The target was the mitochondrial redox protein fmp46 from leotiomyceta: MFRAGKTLDVITLFHRPSVQASVRAQTVLRQAAAQASQSATEDQASDHSHQNATVTRTDPFDLEVTEAPPTPDQLRSIFEYVGSGRAGELVKGAASESDALRKVKEDGGLFIRPVTVDWNEGRAVIGDNDSEILKLLKMDKKSEAGP

The starting design was a 75-residue, three-helix minibinder: SEPEEDIDAMIGLLEGLPQKKIMGKAMSLMALYKRQRKADGMSDERLAEVEERYNARVDALARRRRREEAEARRQ

Modelled complex:
Amino acid sequence: MFRAGKTLDVITLFHRPSVQASVRAQTVLRQAAAQASQSATEDQASDHSHQNATVTRTDPFDLEVTEAPPTPDQLRSIFEYVGSGRAGELVKGAASESDALRKVKEDGGLFIRPVTVDWNEGRAVIGDNDSEILKLLKMDKKSEAGP
Amino acid sequence: SEPEEDIDAMIGLLEGLPQKKIMGKAMSLMALYKRQRKADGMSDERLAEVEERYNARVDALARRRRREEAEARRQ
């Protein structure tokens, strides 16, 4: 029986196992999810006096890995998250967002993987750049102020 | 309980949200549902069927809310 309760934010990886960059992105995200779970436990044990200086995210998240293409509304959201003019980076051969929506509806294989999406914060990363993925998760090293 | 009742409950929790909030909450609710039903022994095949029906309902709600918000801006 479903009981509404505490939910976790969801991070989706649009994945294609045959694409090496997508496998690399999955590895980064799996490691980040495990580390976020460790950090949440450490926060609950607040009397600990040391911690790693490289991780700042304190909330765990659910990682969803899917080979399915985004739905039309998901794709519209991703366009909003990455900013205008990037349809061709998300959908093979797309000349516009309208063209991209039509193309993916007809052939979901045209949606380029990997793409990592944080639906709750409204962020997305195209590709397998570790720094950009960690920044999306708020798990990057904080910028040091300085010359 | 019946999956349709569970879907109705989750959709009900999305009613009233602005369009930009629907997707994130919908995903979080389905993730919670999957954890509970897997603990109850529901098969992956059955979960996929429930998720597909749920996602169709979420998409319909999101499209309706998007239209409502667009109409509100025109006034």

The site took in the target's N-terminal loop (M1 to D9), a strand surface bearing V10, D62, E64 and W119, the adjoining loop residue N120, and a helical stretch that included D73, Q74, R76 and E80. Binder helix 2 made most of the starting contacts, while helix 1 met target F2 and helix 3 faced several acidic residues.

All structures and binding outcomes described here were computed, not measured. Each variant was compared with its parent, the best design up to that point.

## Variant 1: E2Q

Consider E2Q, which was predicted to leave binding alone. The substitution removed a negative charge at the start of binder helix 1. Neither glutamate nor glutamine kept up a contact with the target, so the charge presumably mattered little. E2 was retained.

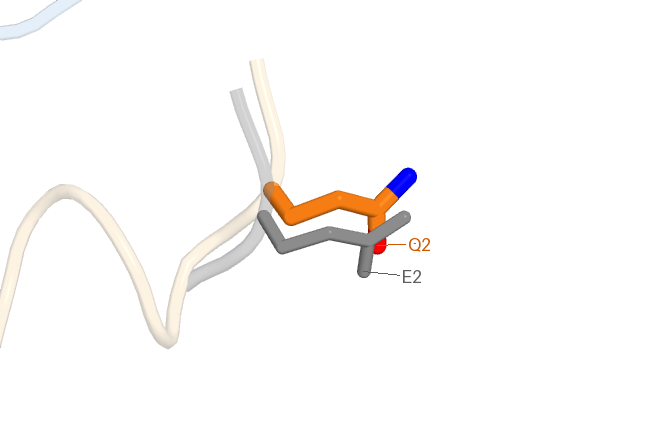
E2Q is shown with the old side chain gray and the new one orange; target residues, blue in close-ups, are too distant to appear. Throughout, dashed lines are the polar contacts of just the one model drawn; only those that persist from model to model count as bonds in the text.

## Variant 2: E51D

With E51D, the binder was expected to hold the target about as tightly as its parent. In helix 3, E51 had sat near the like charge of target E64. The shorter aspartate lost that close approach but formed nothing in its place, and it was not kept.

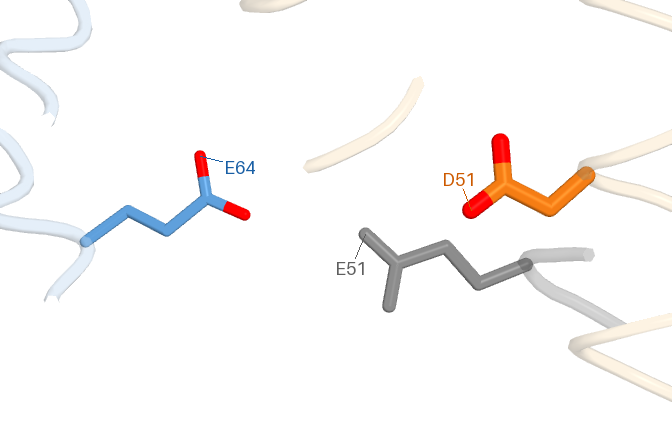
E51D is shown with target E64.

## Variant 3: R37M

R37M in binder helix 2 left modelled binding essentially as it was. Arginine had rested against target M1 and F2 and hydrogen-bonded to the M1 backbone. Methionine preserved the packing without the hydrogen bond, suggesting that this bond contributed little. The parent kept R37.

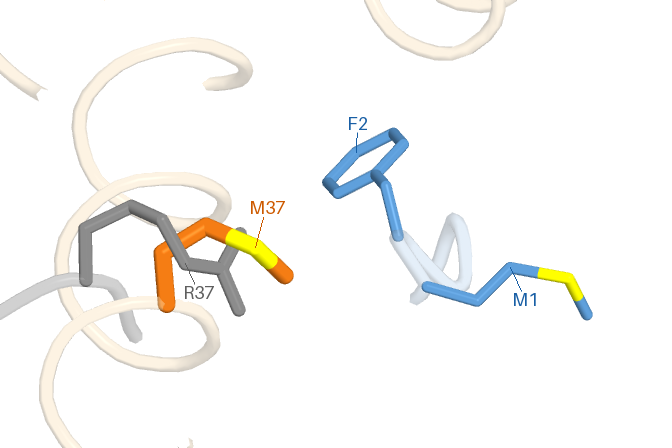
R37M is shown with target M1 and F2.

## Variant 4: G24M

G24M was unfavorable for predicted binding. The helix 2 glycine had made a backbone hydrogen bond to target N120, whereas methionine lay against W119 and N120 without that bond. Binder K34 also gained a salt bridge to target E64, but this did not rescue the variant. Glycine lets a helix approach its partner closely, and the added bulk may have disturbed that fit. G24 stayed.

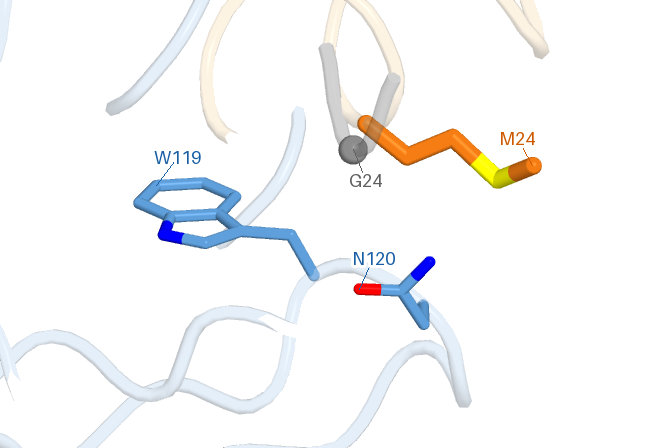
G24M is shown beside target W119 and N120.

## Variant 5: M23L

The binder was changed by M23L, with no net effect on computed binding. From helix 2, leucine touched the same target residues as methionine: D73, Q74 and W119. Either hydrophobic side chain apparently covered this patch adequately, and M23 remained.

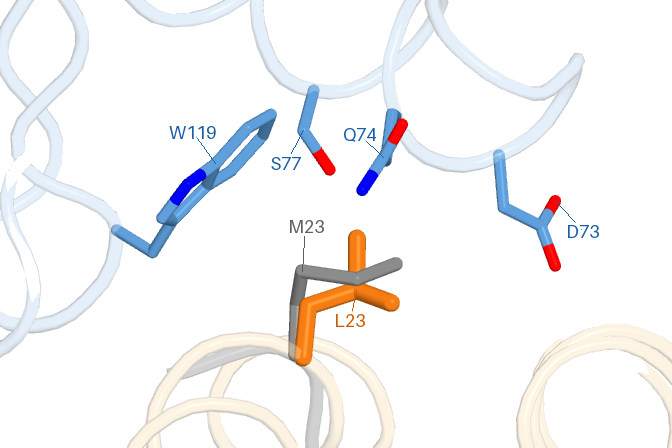
M23L is shown with target D73, Q74, S77 and W119.

## Variant 6: R35A

R35A made no appreciable difference to predicted binding. The helix 2 arginine had formed a salt bridge with target D62, while alanine had no lasting contact. An ion pair can yield little net benefit because both charges must shed water to form it, which may have been the case here. The substitution was not adopted.

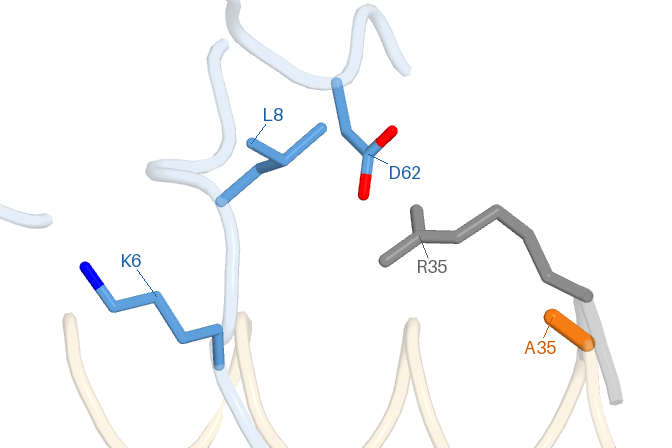
R35A is shown with target K6, L8 and D62.

## Variant 7: E51F

Next came E51F, which left modelled binding about the same. Phenylalanine removed the negative charge near target E64 but found no stable partner for its ring. Together with E51D, this suggested that relieving the repulsion was not enough to matter. The parent was unchanged.

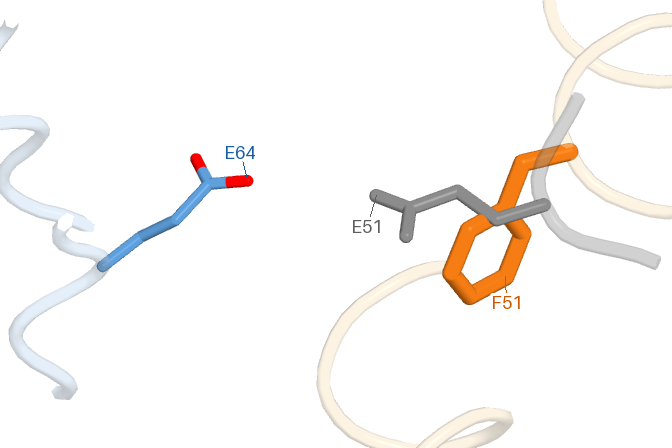
E51F is shown with target E64.

## Variant 8: R66P

With R66P, the binder was predicted to hold the target more loosely. In helix 3, R66 had formed salt bridges with target D73 and E80, despite the positive R76 nearby. Proline lost these, and a new hydrogen bond from binder S1 to the target M1 backbone did not compensate. Proline also tends to disrupt helices, so this variant could not separate lost charge pairing from backbone strain. It was discarded.

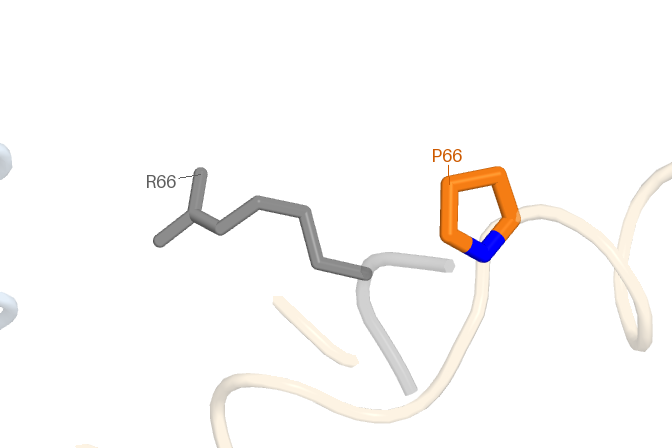
R66P is shown with the old binder laid onto the new pose and no target residue near enough to draw.

## Variant 9: D59Q

D59Q in binder helix 3 left computed binding much as before. Aspartate had been close to the like charge of target D73, whereas glutamine packed against that residue and hydrogen-bonded to it. The contacts looked more suitable and did not explain the lack of benefit. D59 was retained.

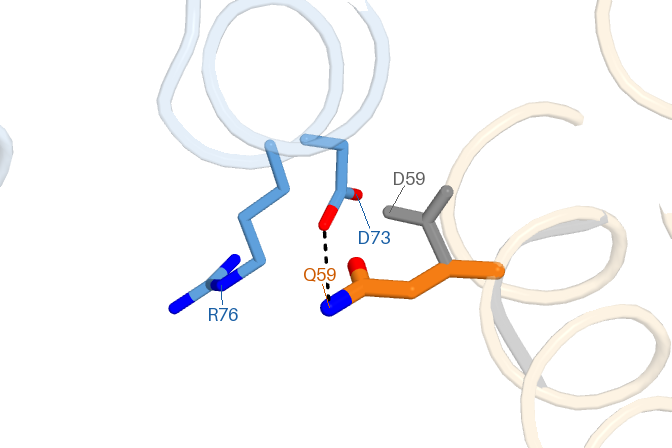
D59Q is shown with target D73 and R76, with the old binder laid onto the new pose.

## Variant 10: M27E

M27E was predicted to be unfavorable for binding. The helix 2 methionine had lain against target V10 and W119. Glutamate kept those contacts and added a hydrogen bond to target Q74, while binder L29 gained contact with target F2. The likely cost was placing a carboxylate against a hydrophobic surface, where it would be poorly hydrated. The variant was dropped.

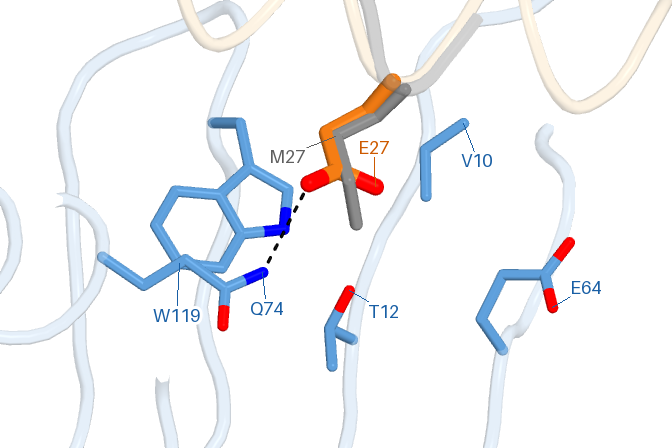
M27E is shown with target V10, T12, E64, Q74 and W119.

## Variant 11: E51R

The binder was changed by E51R, and predicted binding improved. Arginine replaced the repulsion from target E64 with a salt bridge. Since aspartate and phenylalanine had both been neutral here, the gain plausibly came from creating an attraction.

Other contacts shifted too. Binder D6 and L29 gained packing against target M1 and F2, respectively, while binder Q36 lost its contact with F2. Binder D59 was no longer close to the like charge of target D73, but binder R37 came near that of target R3. E51R was carried forward as the new parent.

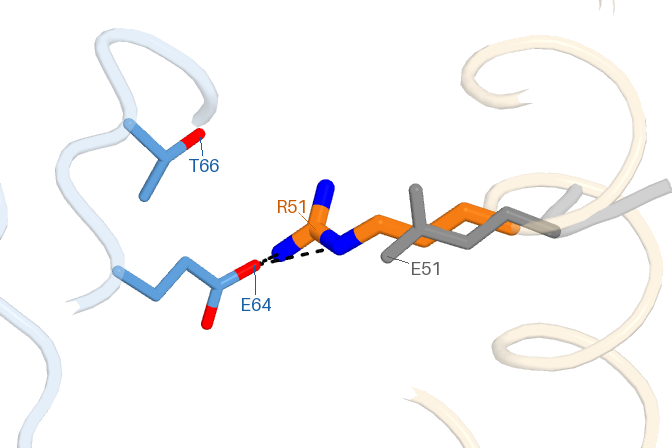
E51R is shown with target E64 and T66.

## Variant 12: M27F

M27F improved binding in the prediction. Phenylalanine kept methionine's packing against target V10 and W119 and extended it to E64 and Q74. The close approach of binder R37 to target R3 also disappeared. A broad, rigid ring probably covered this surface more fully, consistent with the preference for a nonpolar side chain that M27E had suggested. The parent now carried M27F/E51R.

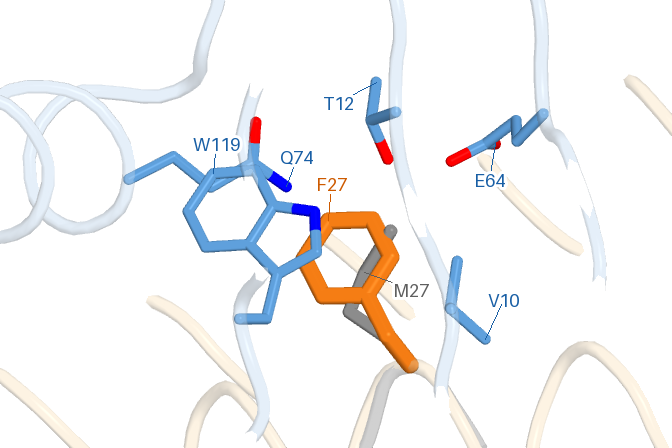
M27F is shown with target V10, T12, E64, Q74 and W119.

## Variant 13: R66Q

Consider R66Q, which greatly worsened predicted binding. In this parent, R66 had packed against target D73 and R76 and formed salt bridges with D73 and E80. Glutamine maintained none of this. The loss spread along helix 3: binder D59 gave up hydrogen bonds to target T71 and the D73 backbone, and binder A62 lost contact with D73.

Glutamine is well tolerated in helices, so the simplest reading of both R66 substitutions was that the long, positive side chain anchored this end of the binder. R66 stayed.

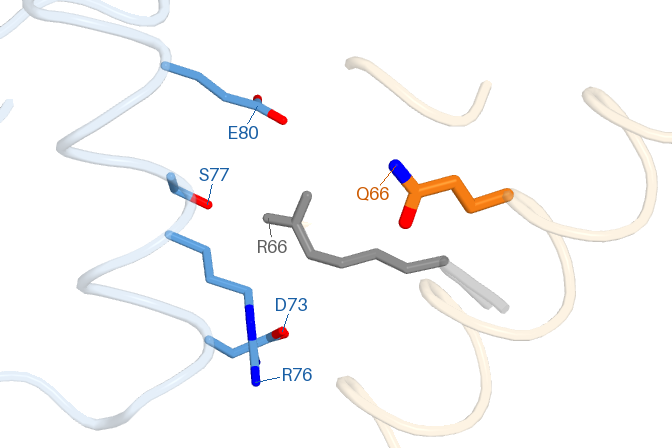
R66Q is shown with target D73, R76, S77 and E80.

## Variant 14: S1D

With S1D, the binder was expected to hold the target more weakly. Neither the parent's serine nor the new aspartate at the binder's N-terminus had a persistent target contact. Binder D59 again approached the like charge of target D73, but the contacts offered no clear explanation for the decline. The substitution was discarded.

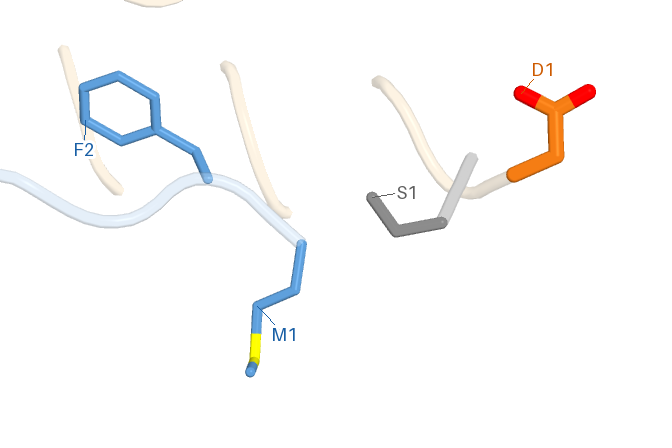
S1D is shown with target M1 and F2.

## Variant 15: M30Y

M30Y in binder helix 2 strengthened modelled binding. Neither side chain consistently touched the target, so the contacts did not explain the gain. Tyrosine may have altered packing within the binder, though that is conjecture. The repulsion between binder D59 and target D73 returned here as well, making it a poor explanation for the S1D result. The parent became M27F/M30Y/E51R.

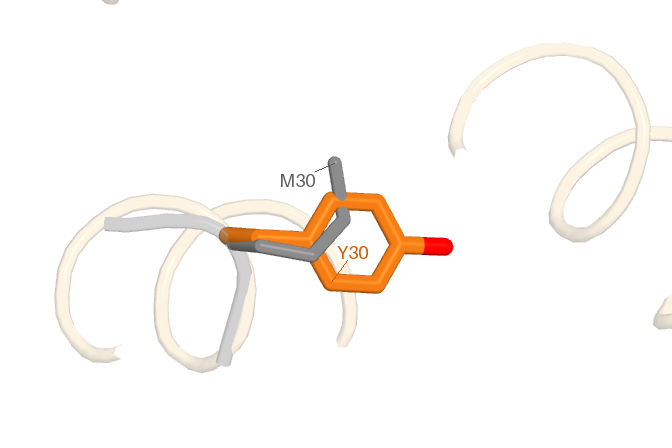
M30Y is shown with no target residue near enough to draw.

## Variant 16: L13M

L13M was neutral for predicted binding. In helix 1, leucine had only grazed target F2 and A4, whereas methionine settled against A4. Elsewhere, binder R63 came near the like charge of target R76. These changes may have offset each other or been too small to matter, and L13 was retained.

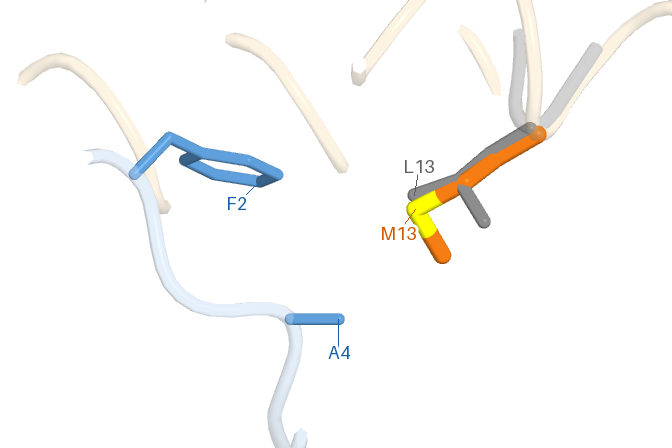
L13M is shown with target F2 and A4.

## The final design and what the target wants

The best design carried M27F/M30Y/E51R and was predicted to bind far better than the starting design, with a confidently modelled interface.

Its sequence was: SEPEEDIDAMIGLLEGLPQKKIMGKAFSLYALYKRQRKADGMSDERLAEVRERYNARVDALARRRRREEAEARRQ

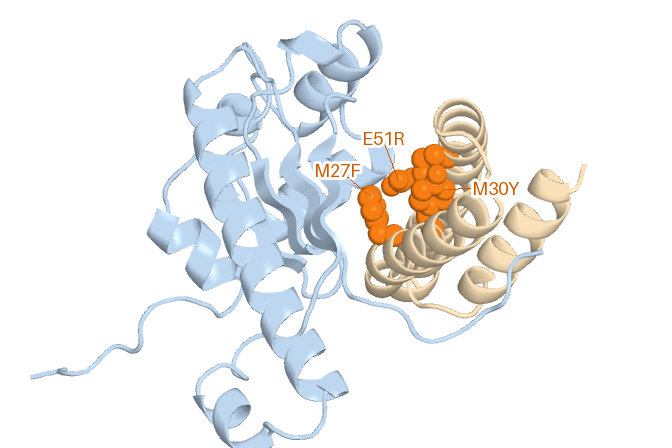
The final complex is shown with the target pale blue, the binder pale orange and the side chains changed by M27F/M30Y/E51R as orange spheres.

The predictions favored a hydrophobic center on binder helix 2 and positive charges on helix 3. At the center, position 27 did best with phenylalanine against target V10 and W119, position 23 accepted methionine or leucine, and position 24 preferred glycine to methionine beside target N120. On helix 3, arginine was favored at 51, opposite target E64, and especially at 66, opposite target D73 and E80. Tyrosine was favored at binder position 30 for reasons the contacts did not reveal.

Binder M10, L29, L32 and Y33 packed around target F2, and binder S28 hydrogen-bonded to target N120 and the L8 backbone, but these positions were never varied. The salt bridge from binder R35 and the hydrogen bond from R37 each appeared dispensable.

The predictions argued against an acid at binder position 27, bulk at 24, loss of arginine at 66 and, without a clear structural reason, aspartate at 1. Merely removing a like charge at 51 or 59 brought no predicted gain; at 51, the benefit came only with the opposite charge.